# Designing a minibinder against a Nostoc response regulator

The target is a response regulator transcription factor from an unclassified Nostoc, and the sequence used here may be a single domain of it. The binder is a 77-residue minibinder. All structures and outcomes described here are computed, and none has been measured.

Target sequence: MRILLIEDEEILASVLLKSLTKQHYVVDVVQDGQMGWEYTQSTNDDLLLIDVGLPKLDGITLCQRLRSGGCFTPILLMTAKDGSRERIQGLDAGADDYLIKPLDLEELQARIRALIRRGDRPCTPIHPASPKIARRRGNFKVPLLWERDLG

Starting binder: PSEAERRAAVRRALMLMQLVLQLIRRRHEAGGANDPQARRDDQELIDMFARRAAQLEPEDAREVMAMFRRRLRAILQ

Here is the predicted structure of the unmutated complex.
């Protein structure tokens, strides 16, 4: 099971990496939303663990772009804000669940297990969730019309 | 830095402290004190946290590190 962790806070990323690796996940870590967007174009992950407060491209906007681009990979947001408005914004952007900081590692792992368990064959390449793989083998261009319609 | 920025930095450090201590405590309770790799991993997190706390204002850094060392000692006995 593969997790992409998108988190710019080094200590938080290190704690999460060590905790999830002990649970036998393969974890890739990227440190900003733009890098997270780019990695999802070339990876086939079973879950995206996304901090809302990312540099360059915030986690809510990243989530919106992923869903608009046809990515259906389960998304768990990590947020510092516990307002119902912020929760609604994250879910409306296409997140499947959220977790409020400060994090509880047991709760995080339980939510990850629940999201991966509900995902139908998340490693199946028939979904457009991996645009580089599902859409263009050997050519990684994205149609310009597609980008405008997502805007 | 503004007073609001200073308080926010301390709050972030305390949230990171809680996570670091959670992970170390779980490993220690699982017998990680006898695992050299777990000890190296824990020491890495301790060093990373100390470096982050050093970025706080000096008085805040001293208070945060005093709390961290006290809680860490309680975990490790």
């Amino acid at each position: 099971m593969r997790i992409l962790l998108i988190e710019d806070e080094e200590i938080l990323a290190s704690v999460l990496l060590k905790s999830l690796t002990k649970q036998h996940y393969v974890v890739d870590v990227v440190q900003d939303g733009q890098m997270g967007w780019e990695y999802t174009q070339s990876t086939n992950d079973d879950l995206l663990l996304i901090d809302v407060g990312l540099p360059k491209l915030d986690g809510i906007t990243l989530c919106q772009r992923l869903r608009s681009g046809g990515c259906f990979t389960p998304i768990l947001l990590m947020t510092a804000k516990d307002g119902s408005r912020e929760r609604i914004q994250g879910l409306d952007a296409g997140a499947d669940d959220y977790l409020i900081k400060p994090l509880d590692l047991e709760e995080l792992q339980a939510r990850i297990r629940a999201l991966i368990r509900r995902g139908d064959r998340p490693c199946t390449p028939i979904h457009p969730a991996s645009p580089k793989i599902a859409r263009r083998r050997g050519n990684f261009k994205v149609p310009l019309l597609w980008e405008r319609d997502l805007g | 830095p503004s007073e609001a920025e200073r308080r926010a930095a301390v709050r972030r450090a305390l949230m990171l402290m809680q996570l670091v201590l959670q992970l170390i405590r779980r490993r220690h309770e699982a017998g990680g004190a006898n695992d050299p790799q777990a000890r190296r991993d824990d020491q890495e997190l301790i060093d990373m946290f100390a470096r982050r706390a050093a970025q706080l204002e000096p008085e805040d850094a001293r208070e945060v590190m005093a709390m961290f060392r006290r809680r860490l000692r309680a975990i490790l006995q």

The site has two sides. One is a helical stretch of the target from Glu10 to Gln23, preceded by Glu9 in a loop, where nonpolar Ile11, Leu12 and Val15 lie close to Lys18 and Lys22. The other is a loop from Lys101 to Asp104, leading into a helix that carries Leu105, Glu106 and Gln109. Helix 1 of the starting binder touches both sides, while helix 2 touches only the first.

Each variant makes one replacement in the binder and is compared with the parent sequence, meaning the best design up to that point.

## Q18E

Gln18, in helix 1 of the binder, only grazes the target's Pro102 and Leu103. The binder with Q18E is predicted to be a stronger hit than the parent sequence. The glutamate makes no steady contact with the target, so the contacts do not explain the gain. Q18E is carried forward.

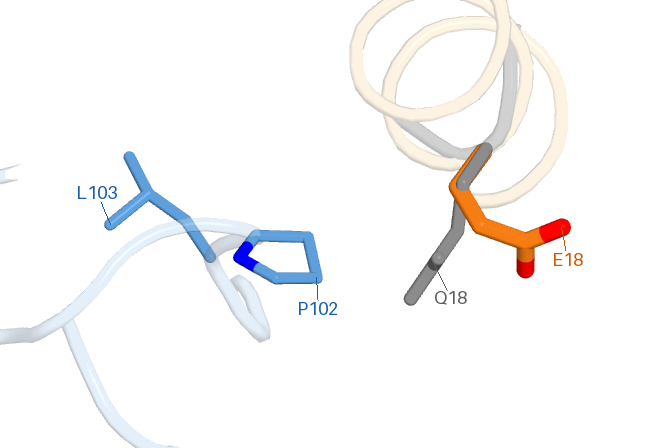
Q18E beside the target's Pro102 and Leu103, with the old side chain in gray, the new one in orange and target residues in blue. These views use one predicted model apiece and draw its polar contacts as dashes; only those that persist from model to model count as bonds in the text.

## D41H

Asp41, in helix 2, rests against the target's Lys18 and forms a salt bridge with it. If D41H is applied, binding is expected to fall sharply. The variant has no reliably predicted binding pose, so its contacts cannot be read. A bulky, mostly neutral ring may fit poorly beside the lysine. Asp41 stays.

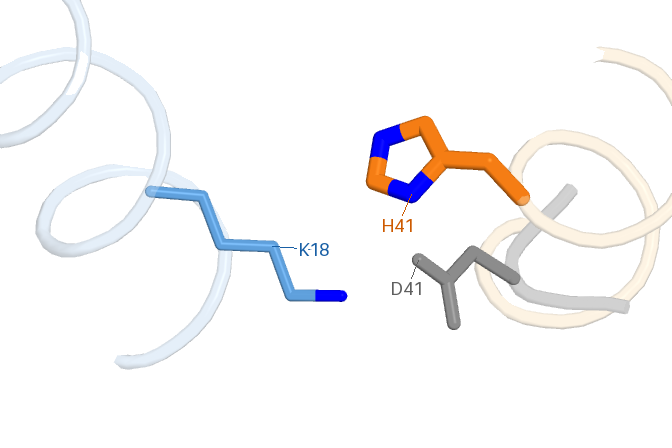
D41H and the target's Lys18.

## M15I

Met15, in helix 1, lies against Lys101 and Pro102 in the target's loop. The M15I variant is predicted to be far less able to bind. Isoleucine touches the same residues, but elsewhere the binder's Leu19 loses the target's Leu103, and the target's Lys18 loses both its contact with Leu23 and its salt bridge to Asp41. Isoleucine branches at the beta carbon, and that bulk near the backbone may shift how the binder sits. Met15 is kept.

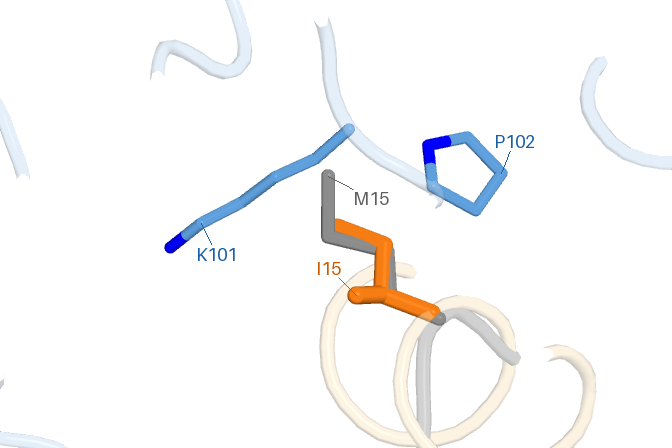
M15I with the target's Lys101 and Pro102, the old binder superimposed on the new pose.

## R26D

Arg26, in helix 1, hydrogen-bonds to the target's Gln109. Versus the parent sequence, R26D is modelled to bind worse. Aspartate finds no lasting partner, and the binder's Gln22 loses its hydrogen bond to the backbone of the target's Leu103. A negative charge may be unwelcome near the target's Glu106, with the disturbance spreading one helical turn to Gln22. The replacement is dropped.

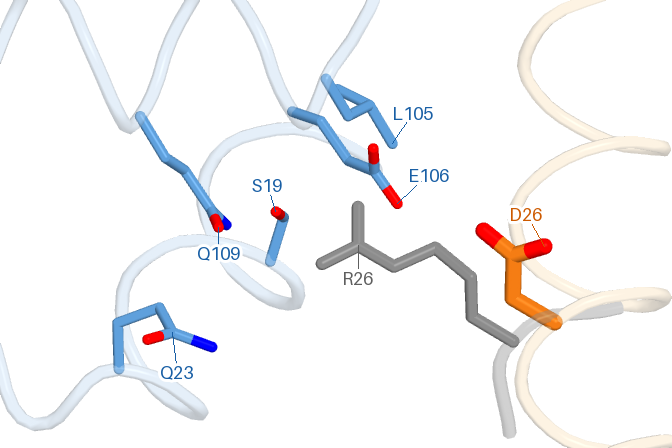
R26D with the target's Ser19, Gln23, Leu105, Glu106 and Gln109.

## D41N

This replacement exchanges Asp41, the salt-bridge partner of the target's Lys18, for an amide of almost the same shape. D41N is a large predicted loss for binding. As with histidine, no pose can be assigned with confidence. Asparagine may be too short to make up for the missing charge through other contacts with the lysine, though there is no dependable structure to check this against. The parent sequence is unchanged.

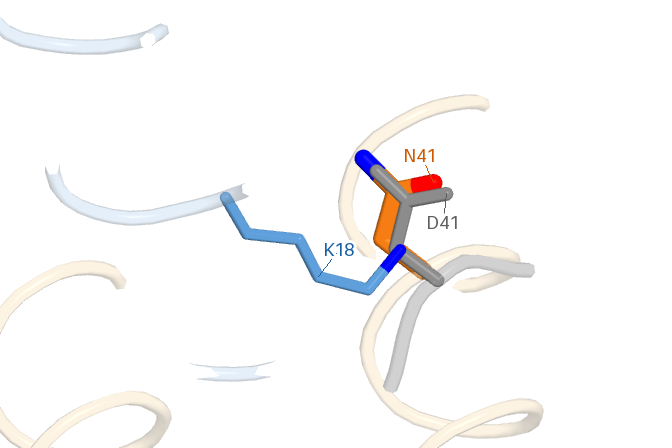
D41N and the target's Lys18.

## R27M

Arg27, in helix 1, makes only glancing contact with the target's Lys18. R27M appears beneficial to predicted binding. Methionine settles against the target's Lys22 and the binder's Arg26 gains contact with the target's Leu105, although the binder's Leu16 and Leu45 lose the target's Leu12 and Val15, respectively. The replacement probably helps by removing a positive charge near the target's lysines and offering a nonpolar surface to the hydrocarbon part of Lys22. R27M joins Q18E in the parent sequence.

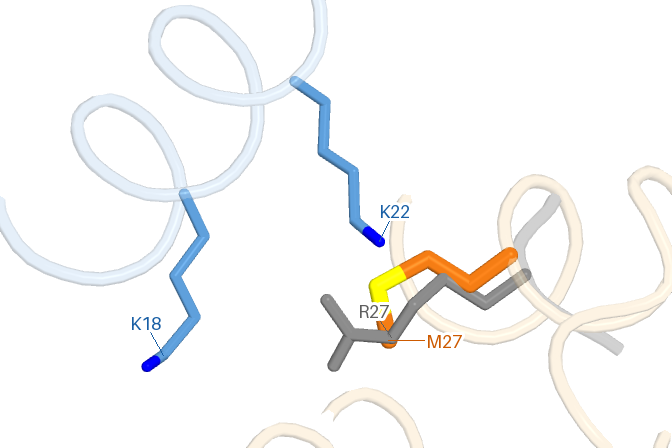
R27M with the target's Lys18 and Lys22.

## M48I

Met48, in helix 2, stretches across the target's Glu10, Ile11 and Ser14. The binder with M48I is predicted to be a much weaker hit than the parent sequence. Isoleucine reaches only Ile11. The binder's Leu23 trades the target's Val15 for Leu105, and the target's Glu9 gains packing from Arg52 but loses it from Leu16. A shorter, beta-branched side chain seems unable to span the surface that methionine covers. Met48 stays.

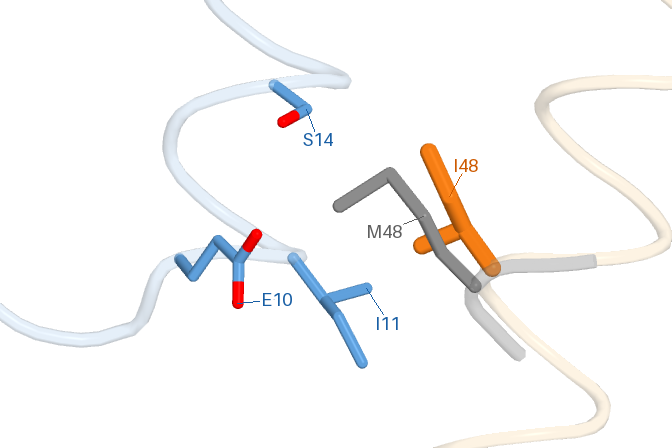
M48I with the target's Glu10, Ile11 and Ser14.

## M48V

Here valine takes the place of Met48 over the target's Glu10, Ile11 and Ser14. With M48V applied, computed binding drops steeply. Valine also touches only Ile11, and the binder's Asp41 no longer packs against the target's Lys18. The agreement with isoleucine suggests that nonpolar character is not enough here without reach. The variant is set aside.

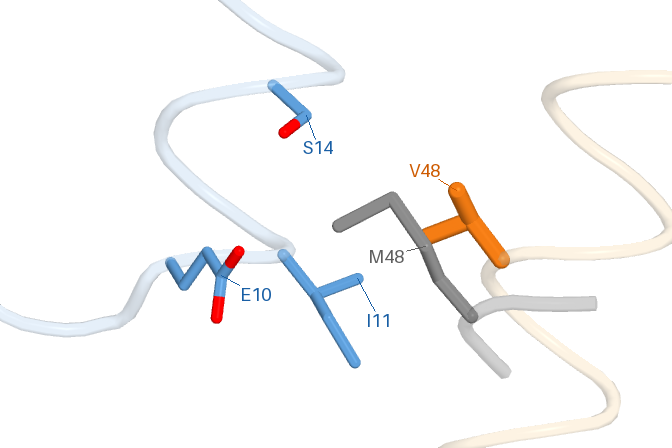
M48V with the target's Glu10, Ile11 and Ser14.

## L23F

Leu23, in helix 1, sits against the target's Val15, Lys18 and Ser19. The L23F variant is predicted to be better able to bind. Phenylalanine keeps the same partners, and the binder's Leu45 regains contact with the target's Val15. The larger ring probably fills the space over the valine and the lysine's hydrocarbon chain more completely. The parent sequence now carries Q18E, R27M and L23F.

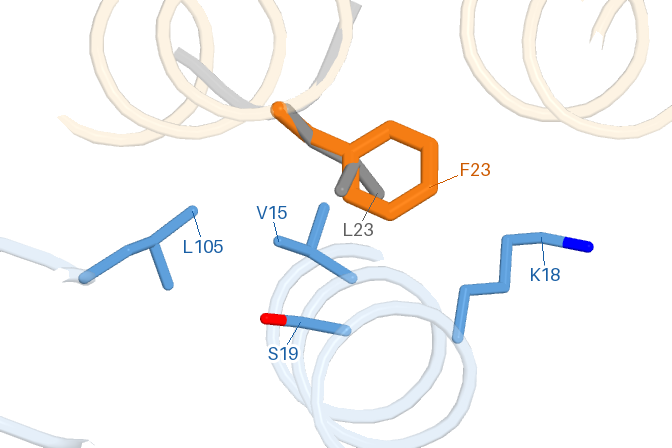
L23F with the target's Val15, Lys18, Ser19 and Leu105.

## M48Y

Tyrosine puts a large aromatic group where Met48 covers the target's Glu10, Ile11 and Ser14. Versus the parent sequence, M48Y is expected to bind worse. It holds Glu10 and Ile11 but misses Ser14. The loss is smaller than with isoleucine or valine, which suggests that the ring supplies some of the reach but cannot follow the surface as flexible methionine does. Met48 is retained.

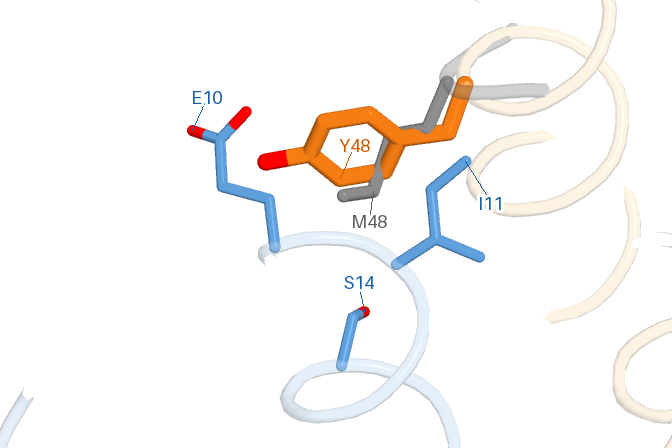
M48Y with the target's Glu10, Ile11 and Ser14.

## E44D

Glu44, in helix 2, forms its own salt bridge with the target's Lys18. E44D is computed to be roughly binding-neutral. Aspartate keeps the bridge, probably because the lysine is flexible enough to meet a shorter acid. With no clear gain, Glu44 remains.

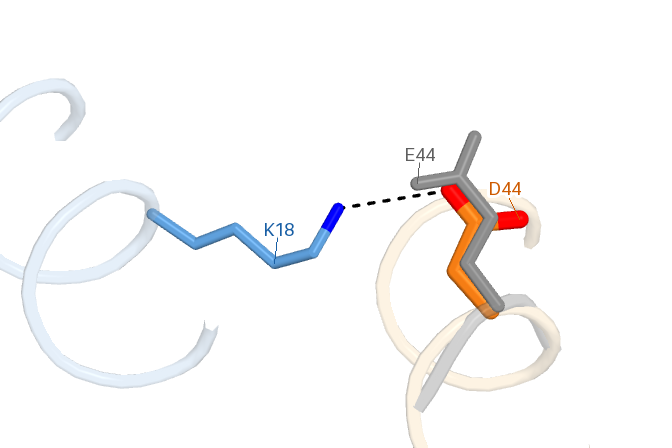
E44D and the target's Lys18.

## R26N

Asparagine replaces Arg26, the hydrogen-bond partner of the target's Gln109. R26N appears inconsequential for predicted binding. The bond is gone, and the new side chain only brushes the target's Leu105 and Glu106. That bond therefore seems dispensable, and since asparagine resembles aspartate in size, the loss with R26D more likely comes from negative charge. Arg26 stays.

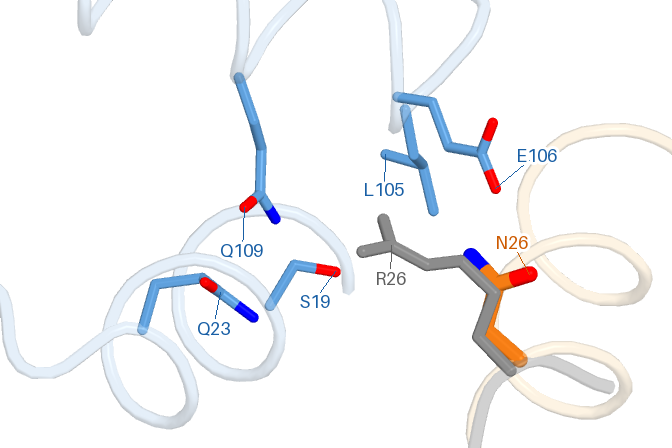
R26N with the target's Ser19, Gln23, Leu105, Glu106 and Gln109.

## Q22N

Gln22, in helix 1, hydrogen-bonds to the backbone of the target's Leu103 and Leu105 and also leans on Leu105. The binder with Q22N is modelled as a weaker hit than the parent sequence. Asparagine holds no steady contact, and a new contact between the binder's Phe23 and the target's Leu105 does not compensate. Backbone groups have little freedom to move toward a partner, so an amide one carbon shorter probably falls out of range. Gln22 is kept.

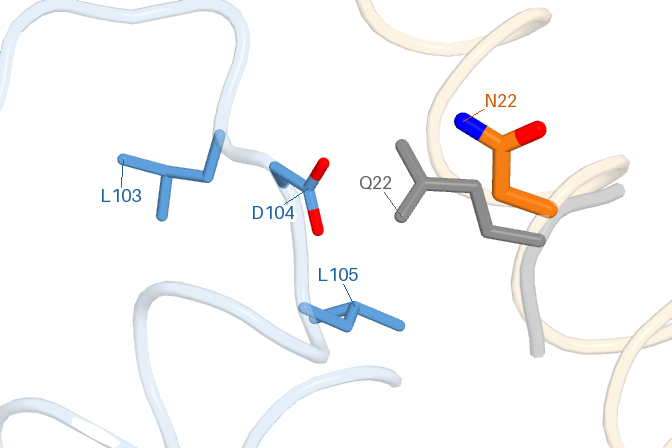
Q22N with the target's Leu103, Asp104 and Leu105.

## M27Y

Met27, in helix 1, rests on the target's Lys22. If M27Y is applied, binding is expected to stay about flat. Tyrosine rests on the same lysine, which the binder's Phe23 now touches too. This position seems to accept either a flexible chain or a ring, provided it offers an uncharged surface. Met27 remains.

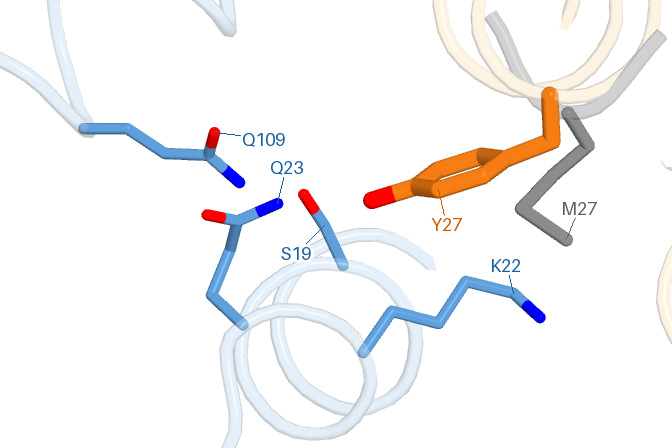
M27Y with the target's Ser19, Lys22, Gln23 and Gln109.

## L19V

Leu19, in helix 1, meets the nonpolar patch formed by the target's Leu12, Val15 and Leu105. The L19V variant is predicted to be about as able to bind as the parent sequence. Valine keeps all of these contacts, so the patch apparently lies close enough for a smaller, beta-branched side chain. The replacement is not adopted.

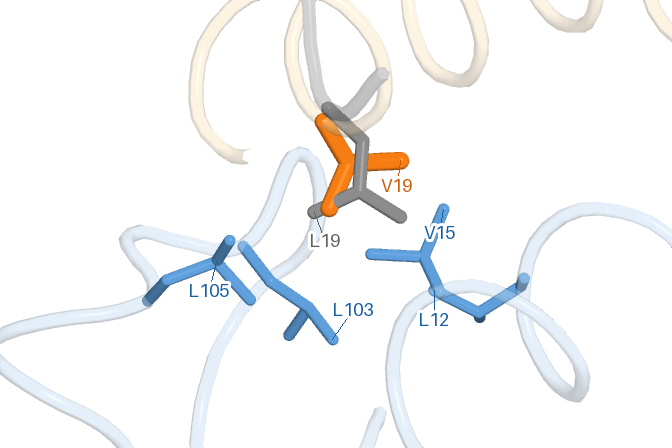
L19V with the target's Leu12, Val15, Leu103 and Leu105.

## M15L

Leucine replaces Met15 against the target's Lys101 and Pro102. Versus the parent sequence, M15L is modelled to bind about equally well. Leucine keeps Pro102 and gives up Lys101, while the binder's Gln22 and Phe23 pick up the target's Asp104 and Leu105, respectively. Leucine branches farther from the backbone than its isomer isoleucine, which supports shape as the problem in M15I, although the parent sequences differ. Met15 stays.

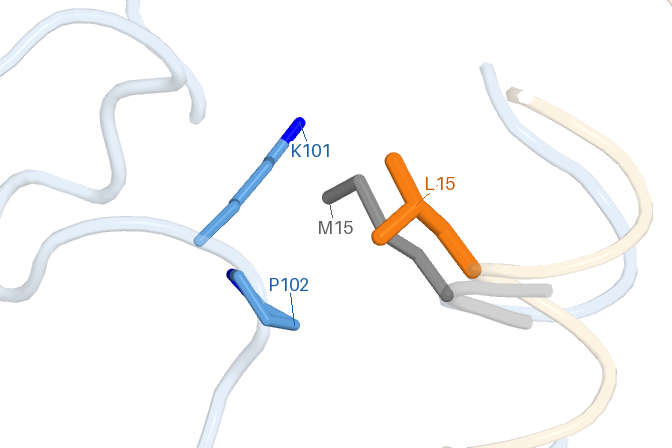
M15L with the target's Lys101 and Pro102.

## D41Q

In the current parent sequence, Asp41 lies against the target's Lys18 and forms salt bridges with both Lys18 and Lys22. D41Q is predicted to be roughly binding-neutral. Glutamine loses the bridges but still packs against Lys18, so a negative charge is not essential here. Its longer, flexible chain may fit where histidine and asparagine do not, or the R27M and L23F added since those variants may make the interface more forgiving. These comparisons cannot separate the two explanations. Asp41 is retained.

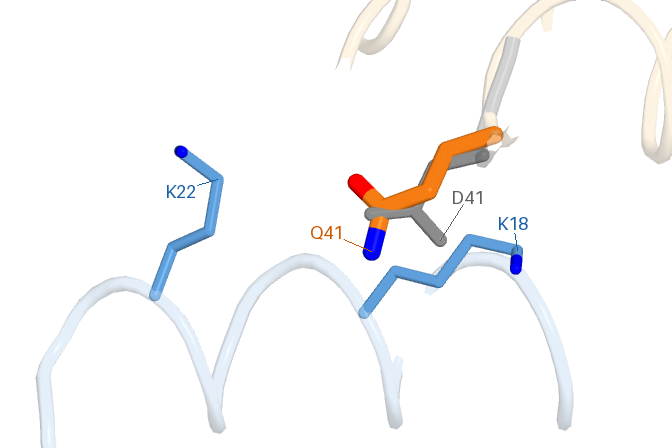
D41Q with the target's Lys18 and Lys22.

## L16M

Leu16, in helix 1, contacts the target's Glu9 and Ile11. L16M appears to make little difference to computed binding. Methionine touches the same residues, and its similar size and nonpolar character probably make it an equivalent cover. Leu16 stays.

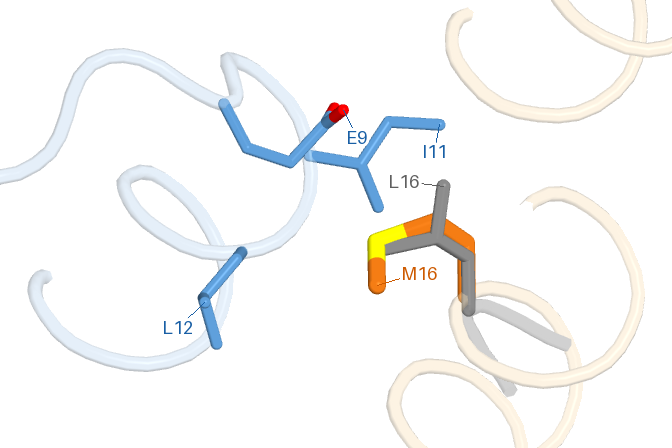
L16M with the target's Glu9, Ile11 and Leu12.

## The resulting design

The best design overall combines Q18E, L23F and R27M, all in helix 1. It is predicted to bind far better than the starting binder, and its interface is modelled with confidence.

Final binder: PSEAERRAAVRRALMLMELVLQFIRRMHEAGGANDPQARRDDQELIDMFARRAAQLEPEDAREVMAMFRRRLRAILQ

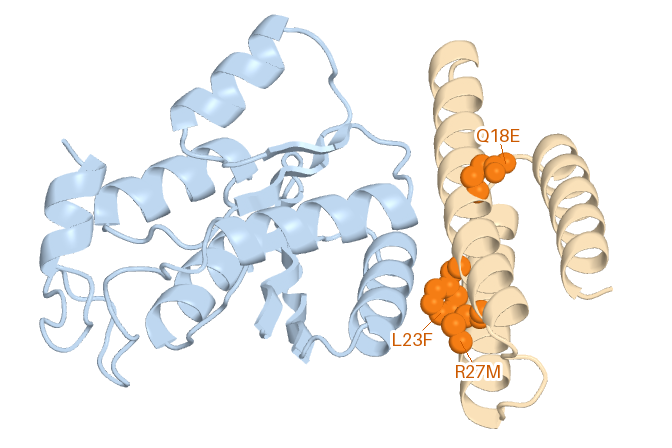
The final complex, with the target in pale blue, the binder in pale orange and the side chains that differ from the start as orange spheres.

## What this target wants from a binder

The predictions favor nonpolar cover over the target's Ile11, Leu12, Val15 and Leu105. On the binder, leucine or methionine serves at position 16, leucine or valine at 19, and phenylalanine improves on leucine at 23. Position 48 does best with methionine, whose long, flexible chain spans the target's Glu10, Ile11 and Ser14. The binder's Leu45 and Arg52 also contact this side, the latter through a salt bridge to the target's Glu9, but neither is varied.

Along the target's loop, the predictions favor methionine or leucine at binder position 15 and glutamine at 22, where it reaches the target's backbone. Glutamate is preferred to glutamine at 18, for reasons the contacts do not show. Near the target's Lys18 and Lys22, the binder does well with methionine or tyrosine at 27, either acid at 44, and aspartate at 41, where glutamine also serves in the improved design.

The choices to avoid, on these predictions, are isoleucine at binder position 15, asparagine at 22, aspartate at 26, a return to arginine at 27, histidine or asparagine at 41, and tyrosine or especially short beta-branched side chains at 48.